Q: What surface does this 91-residue minibinder cover on its target, a STAS/SEC14 domain-containing protein from Alteromonadaceae?

Target: MQETAHGNFSIEVDGRLLINRYSEGFNIVGINALTSALLDAAKSLDKWVLLQLPEPSAGLTNDAIPVMLHAYNQLQKAGCVAVGLHDNSLFVRAGYTHKGITVTLPFLIDKEESKLRSWLMARLDD

Starting binder: MSRRRRKRTKERELVTEDGKVKATLTYDRETKRLTVKFEGDPGSDPDDAEFLSRIMSAVTDLFIEFGPPSREERRENIRELQEEVKRFYSQ

Predicted complex (target, then binder):
Amino acid sequence: MQETAHGNFSIEVDGRLLINRYSEGFNIVGINALTSALLDAAKSLDKWVLLQLPEPSAGLTNDAIPVMLHAYNQLQKAGCVAVGLHDNSLFVRAGYTHKGITVTLPFLIDKEESKLRSWLMARLDD
Amino acid sequence: MSRRRRKRTKERELVTEDGKVKATLTYDRETKRLTVKFEGDPGSDPDDAEFLSRIMSAVTDLFIEFGPPSREERRENIRELQEEVKRFYSQ
Repeated sequence: MQETAHGNFSIEVDGRLLINRYSEGFNIVGINALTSALLDAAKSLDKWVLLQLPEPSAGLTNDAIPVMLHAYNQLQKAGCVAVGLHDNSLFVRAGYTHKGITVTLPFLIDKEESKLRSWLMARLDD
Repeated sequence: MSRRRRKRTKERELVTEDGKVKATLTYDRETKRLTVKFEGDPGSDPDDAEFLSRIMSAVTDLFIEFGPPSREERRENIRELQEEVKRFYSQ
């Protein structure tokens, strides 16, 4: 059986801030689709930050979690200087906690979206 | 040759590395209901992030593999799962 992309997402570009909202479960193909879309949305930006806003039901399969963690390195190479992840999904938070966040770019997880936004904007000023 | 049977429910068991806690996840593809049953001794550490992470990932796998619930059904399942985790680990 051939795998298809699972997971729903949208990307909004606000200057140098990319806002990624997502929901449902992501498999590897779905993470690859999300990653490609983020890279395309940022292709004209030499420096940008990412705010990720999962809905409560969002999640990743076990094999997709390390793929997403690796994808942050791809984003960094493409000009991403920081990622803020809204702590709004137990599925997402638990998966990242279990696998550990092994990326080299600044990464913040917080329950307060406004705190994430302020932090990300400060990283753009660096 | 008998006809291929389609199971209504799917079960996943997870056990801590020390063997002291078992979580059994049961997902019903017809009702879209997820239940969790904890067995064992949560010990003095009420927050086992590694084990909870494994549970959450298994739930995600079940939803994708066995027929995803609607957004509202997922919210209710997640709320109930969180309540059961709190109940077991707050002993």

A: Mostly loops. The binder's first helix lies against target H6, L60 to N62, F91 and A94, while its second reaches target E24, S57 and F91. All structures and outcomes here are computed, not measured.

Q: The first variant swaps binder K to I at position 10, away from the interface, and R to E at position 71, which grazes target S23, E24 and E55. How does it fare against the start?

A: Far better, by prediction, so it becomes the running best. E71 rests against target E24 despite their like charges. Binder D61 gains a hydrogen bond to target N62, and binder R74 one to the target's S57 backbone. These bonds may explain the gain, but neither swap can be credited alone.

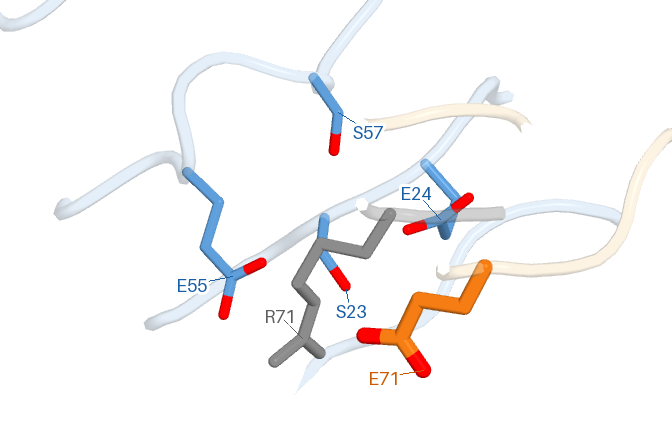
R to E at position 71, old side chain gray and new orange, with target S23, E24, E55 and S57 in blue. The close-ups each come from a single predicted structure, whose polar contacts are dashed; the description keeps to bonds found in a majority of the models.

Q: Binder S57 hydrogen-bonds to the target's L60 backbone, and binder E71 touches target E24. Is binding diminished by S to G at position 57 with E to D at position 71?

A: Yes, predicted binding is greatly diminished. G57 only brushes the target, D71 keeps the unfavorable charge pairing without the packing, and binder D61 loses its bonds to target N62. Glycine removes the hydroxyl and may also loosen the helix.

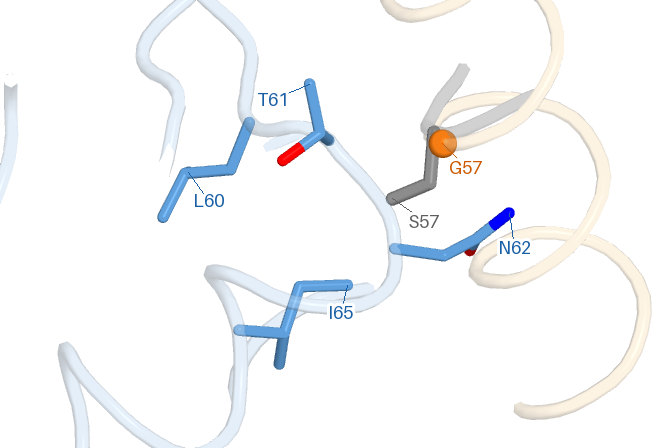
S to G at position 57, with target L60, T61, N62 and I65.

Q: Binder R74 forms a salt bridge with target E24 and bonds to the target's S57 backbone; binder V85 has no stable contact. What do R to N at position 74 and V to P at position 85 do to affinity?

A: They reduce it sharply in the model. N74 hardly reaches target E24, and P85 makes no lasting contact. Asparagine is probably too short, and proline may distort the second helix.

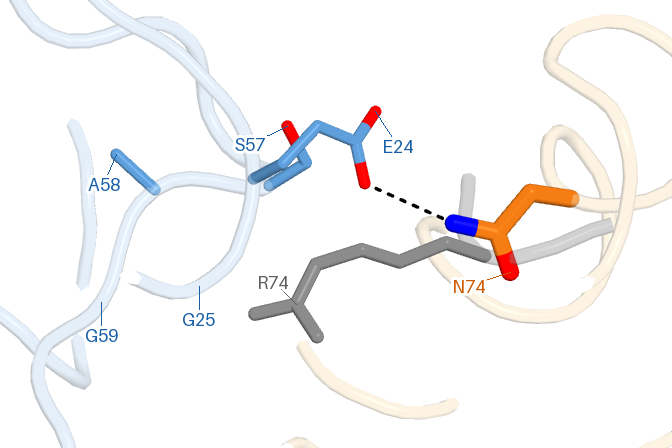
R to N at position 74, with target E24, G25 and S57.

Q: Rate E to K at position 17, L to A at position 81 and K to R at position 86 as positive, negative or null. Only L81 has a steady partner, target F91.

A: Strongly negative for predicted affinity. No reliable binding arrangement emerges, so new contacts are unknown. Losing leucine's nonpolar cover over target F91 is one plausible cause.

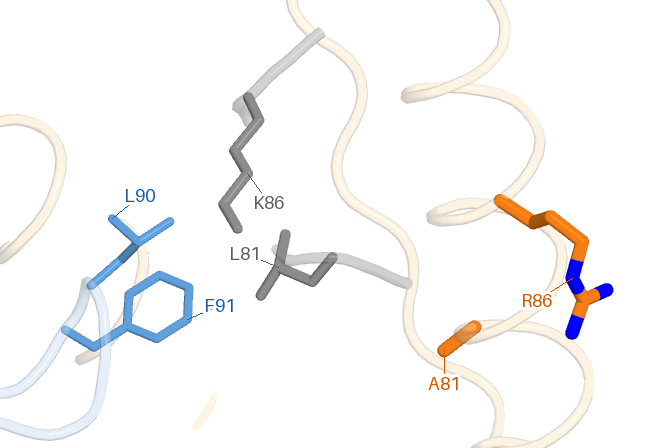
L to A at position 81 and K to R at position 86, overlaid on the earlier pose beside target L90 and F91.

Q: Binder A58 skims target N62, and binder T60 sits against target G25, L60 and T61. Gain, loss or no change from A to G at position 58 with T to Y at position 60?

A: A large predicted loss. G58 has no steady partner. Y60 lies against target E24, G25 and G59 and bonds to the target's S57 backbone, while binder R74 loses its bond there. The bulky ring may compete with that arginine.

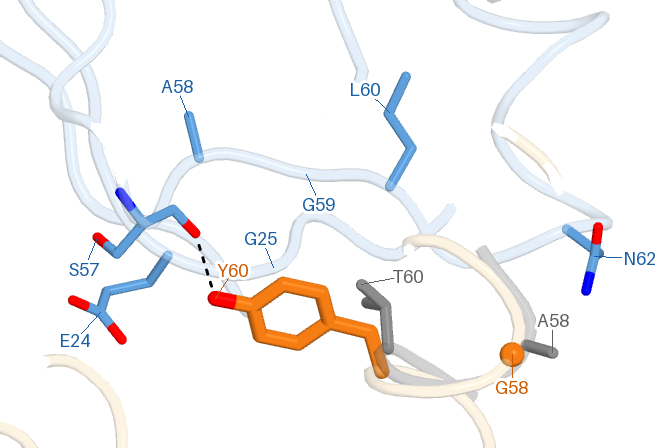
T to Y at position 60 and A to G at position 58, with target E24, G25, S57, G59 and N62.

Q: Next are R to K at position 74 and R to A at position 75, where the arginines pair with target E24 and E55 respectively. How does this variant compare with the running best?

A: It is predicted to fare far worse. K74 touches target E24 without the salt bridge or backbone bond, and A75 loses the bridge to target E55. Positive charge alone may be insufficient at 74, though the swaps cannot be separated.

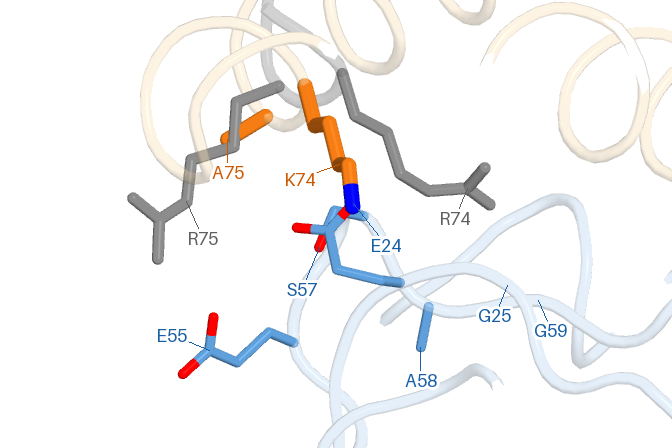
R to K at position 74 and R to A at position 75, with target E24, E55 and S57.

Q: Binder D61 hydrogen-bonds to target N62, and binder L81 leans on target F91. Do D to P at position 61 and L to F at position 81 diminish binding?

A: Yes, severely, according to the prediction, which finds no convincing placement. Proline may break the first helix, and phenylalanine may crowd target F91.

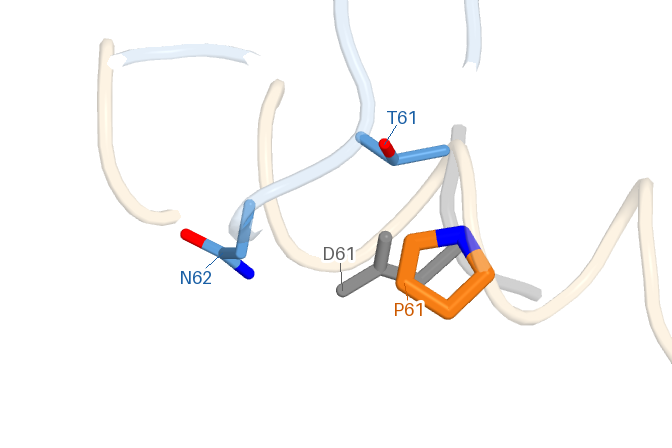
D to P at position 61, overlaid on the earlier pose beside target T61 and N62.

Q: What happens to affinity with A to D at position 49, which just reaches target A94, and D to E at position 61, which contacts target T61 and N62?

A: Predicted affinity rises, making this the running best. D49 only grazes target A94 and T97. E61 keeps the bond to the target's N62 backbone but loses the one to its side chain. Binder M56, I78 and Q82 gain contacts with target G59, F91 and S89 respectively, so the benefit may come from closer seating overall.

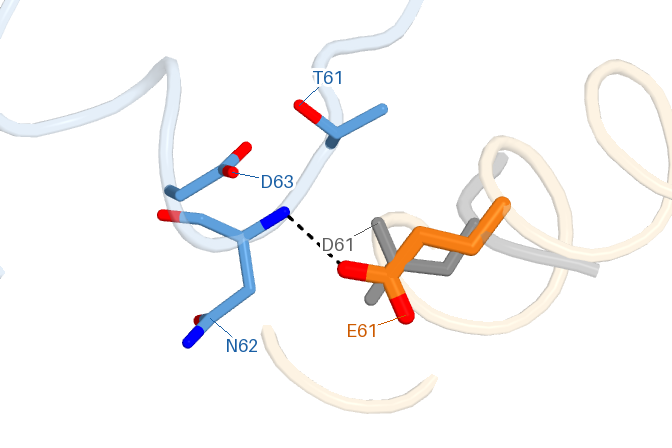
D to E at position 61, with target T61, N62 and D63.

Q: Binder I64 touches target H6, binder R74 target E24 and S57, and binder I78 target S57 and F91. How would you rate I to S at position 64, R to P at position 74 and I to F at position 78?

A: Very negative, most likely, as no dependable complex is predicted. Proline removes arginine's bonding group and may kink the helix, although either isoleucine swap could contribute.

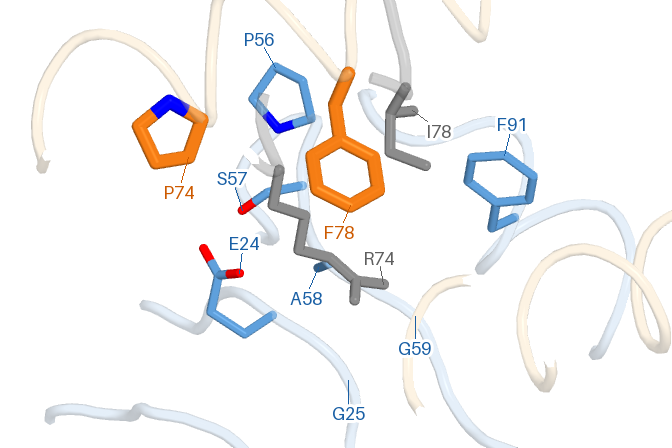
I to F at position 78 and R to P at position 74, with target E24, P56, S57 and F91.

Q: Gain, loss or no change from L to W at position 52, which meets target F91, plus R to F at position 74, which bonds to the target's S57 backbone?

A: A large computed loss. W52 has no stable contact, and binder L81 also comes off target F91. F74 rests on target P56 and S57, but its ring cannot supply the hydrogen bond. Both the nonpolar and polar patches seem to suffer.

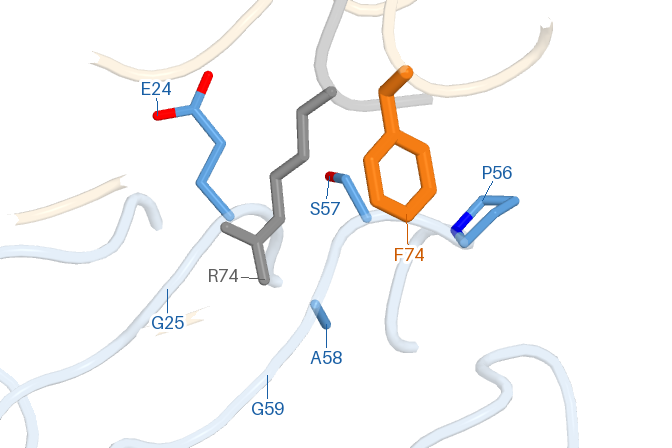
R to F at position 74, with target E24, P56 and S57.

Q: Binder R74 holds that same bond, binder L81 touches target F91, and binder Q82 bonds to the target's L90 backbone. How do R to S at position 74, L to K at position 81 and Q to F at position 82 fare?

A: Far worse in the prediction, with no trustworthy docking. Both backbone bonds are probably lost, and lysine would bring charge to a greasy patch.

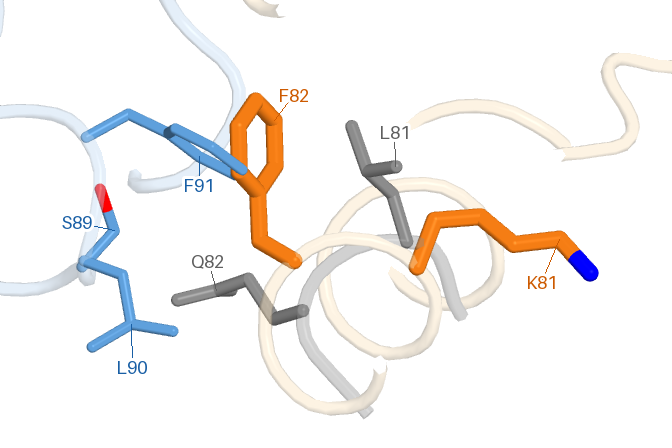
Q to F at position 82 and L to K at position 81, overlaid on the earlier pose beside target S89, L90 and F91.

Q: Binder L81 covers target F91, while binder V85 and K86 touch target L90. Is binding diminished by L to Y at position 81, V to E at position 85 and K to P at position 86?

A: Yes, expected binding falls steeply, and the binder's placement is uncertain. Extra bulk, a charge beside target L90 and a helix-breaking proline are all possible causes.

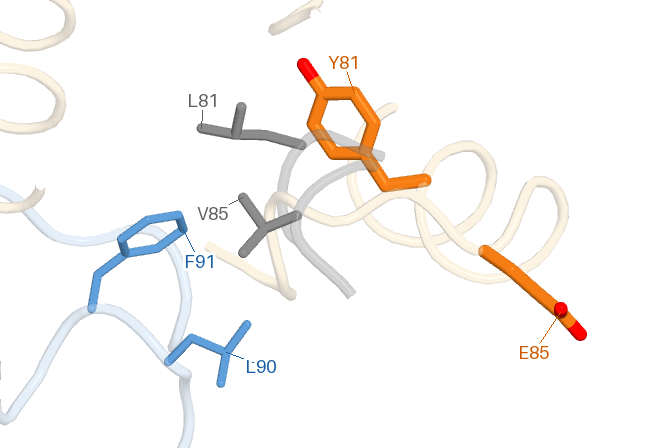
V to E at position 85 and L to Y at position 81, overlaid on the earlier pose beside target L90 and F91.

Q: What do M to H at position 56, I to N at position 64 and I to N at position 78 do to affinity? M56 contacts target G59 and F91, I64 target H6, and I78 target S57 and F91.

A: They greatly reduce modelled affinity, leaving no credible arrangement. All three replace hydrophobic side chains with polar ones, which presumably resist burial against the target.

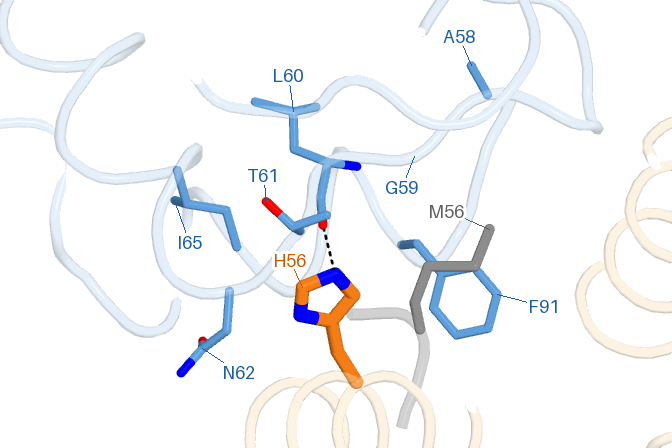
M to H at position 56, with target G59, L60 and F91.

Q: Binder E61 bonds to the target's N62 backbone, binder E71 bonds to target S23 near the acidic E24 and E55, and binder K86 touches target L90. Rate E to D at position 61, E to R at position 71 and K to L at position 86.

A: Positive, by prediction, and this becomes the running best. D61 keeps the backbone bond, R71 forms a salt bridge with target E55, and L86 lies on target L90. Relieved repulsion and a better nonpolar match are plausible reasons. Positions 61 and 71 are back to their starting residues, a reminder that a swap within an improved variant need not be helpful itself.

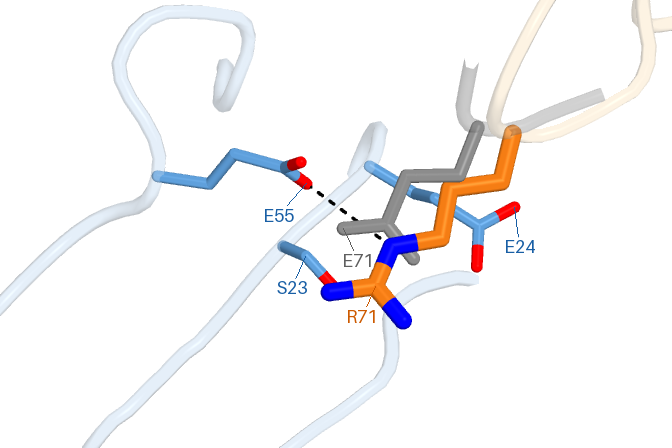
E to R at position 71, with target S23, E24 and E55.

Q: Binder S57 bonds to the target's L60 backbone, and binder T60 nestles among target G25, L60 and T61. Gain, loss or no change from S to R at position 57 with T to V at position 60?

A: A large predicted loss. The binder shifts, with R57 bridging to target E3 and D63, and V60 touching target H6, G25 and T61. Binder D61 loses its backbone bond and binder R71 its salt bridge. The new charge pairs apparently fail to repay the disrupted fit.

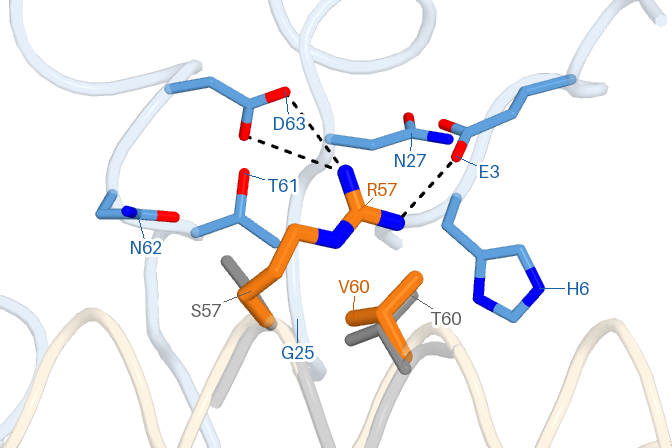
T to V at position 60 and S to R at position 57, with the old binder overlaid on the new pose beside target E3, H6, T61 and D63.

Q: Binder S53 touches target A94, binder M56 target G59 and F91, and binder I64 target H6. How do S to A at position 53, M to R at position 56 and I to H at position 64 fare?

A: Far worse, as computed, with no well-defined complex. Burying arginine beside target F91 is a likely problem, though that swap is not isolated.

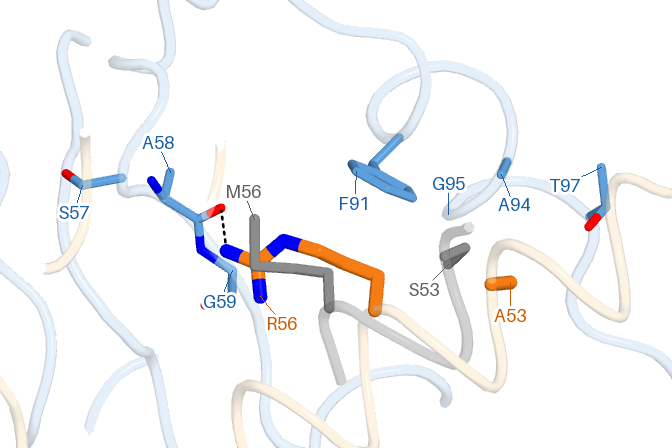
M to R at position 56 and S to A at position 53, with target G59, F91 and A94.

Q: Which design is best overall?

A: The running best that restores binder D61 and R71, predicted to bind far better than the start. It retains K to I at position 10, A to D at position 49 and K to L at position 86. Here, binder D49 forms a salt bridge with target R93.

Final binder: MSRRRRKRTIERELVTEDGKVKATLTYDRETKRLTVKFEGDPGSDPDDDEFLSRIMSAVTDLFIEFGPPSREERRENIRELQEEVLRFYSQ

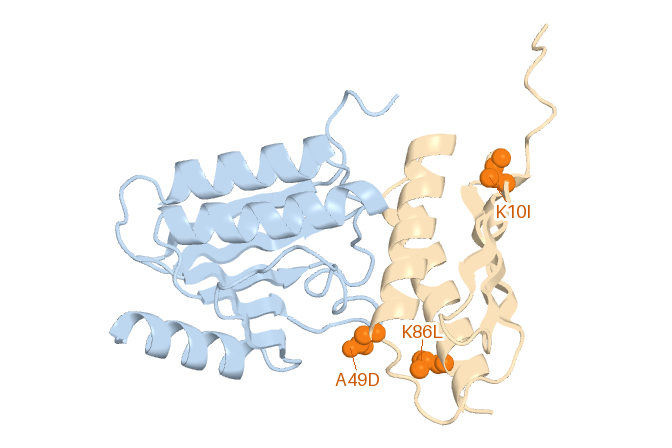
The final complex, target pale blue and binder pale orange, with side chains that differ from the start as orange spheres.

Q: What does this target want from a binder?

A: The predictions favor nonpolar side chains around target F91, supplied by binder L52, M56, I78 and L81, with binder V85 and L86 on target L90 and binder I64 on target H6. They favor compact residues at binder 57 and 60, and hydrogen bonds to the target's backbone from binder S57, D61, R74 and Q82. Binder arginines at 71, 74 and 75 suit target E24 and E55, although 71 tolerates glutamate, and either acid serves at 61.

They disfavor replacing binder R74 or L81, putting proline or glycine in the helices, and adding charge or large rings around target F91. Because the swaps come in groups, each single-position preference remains an inference.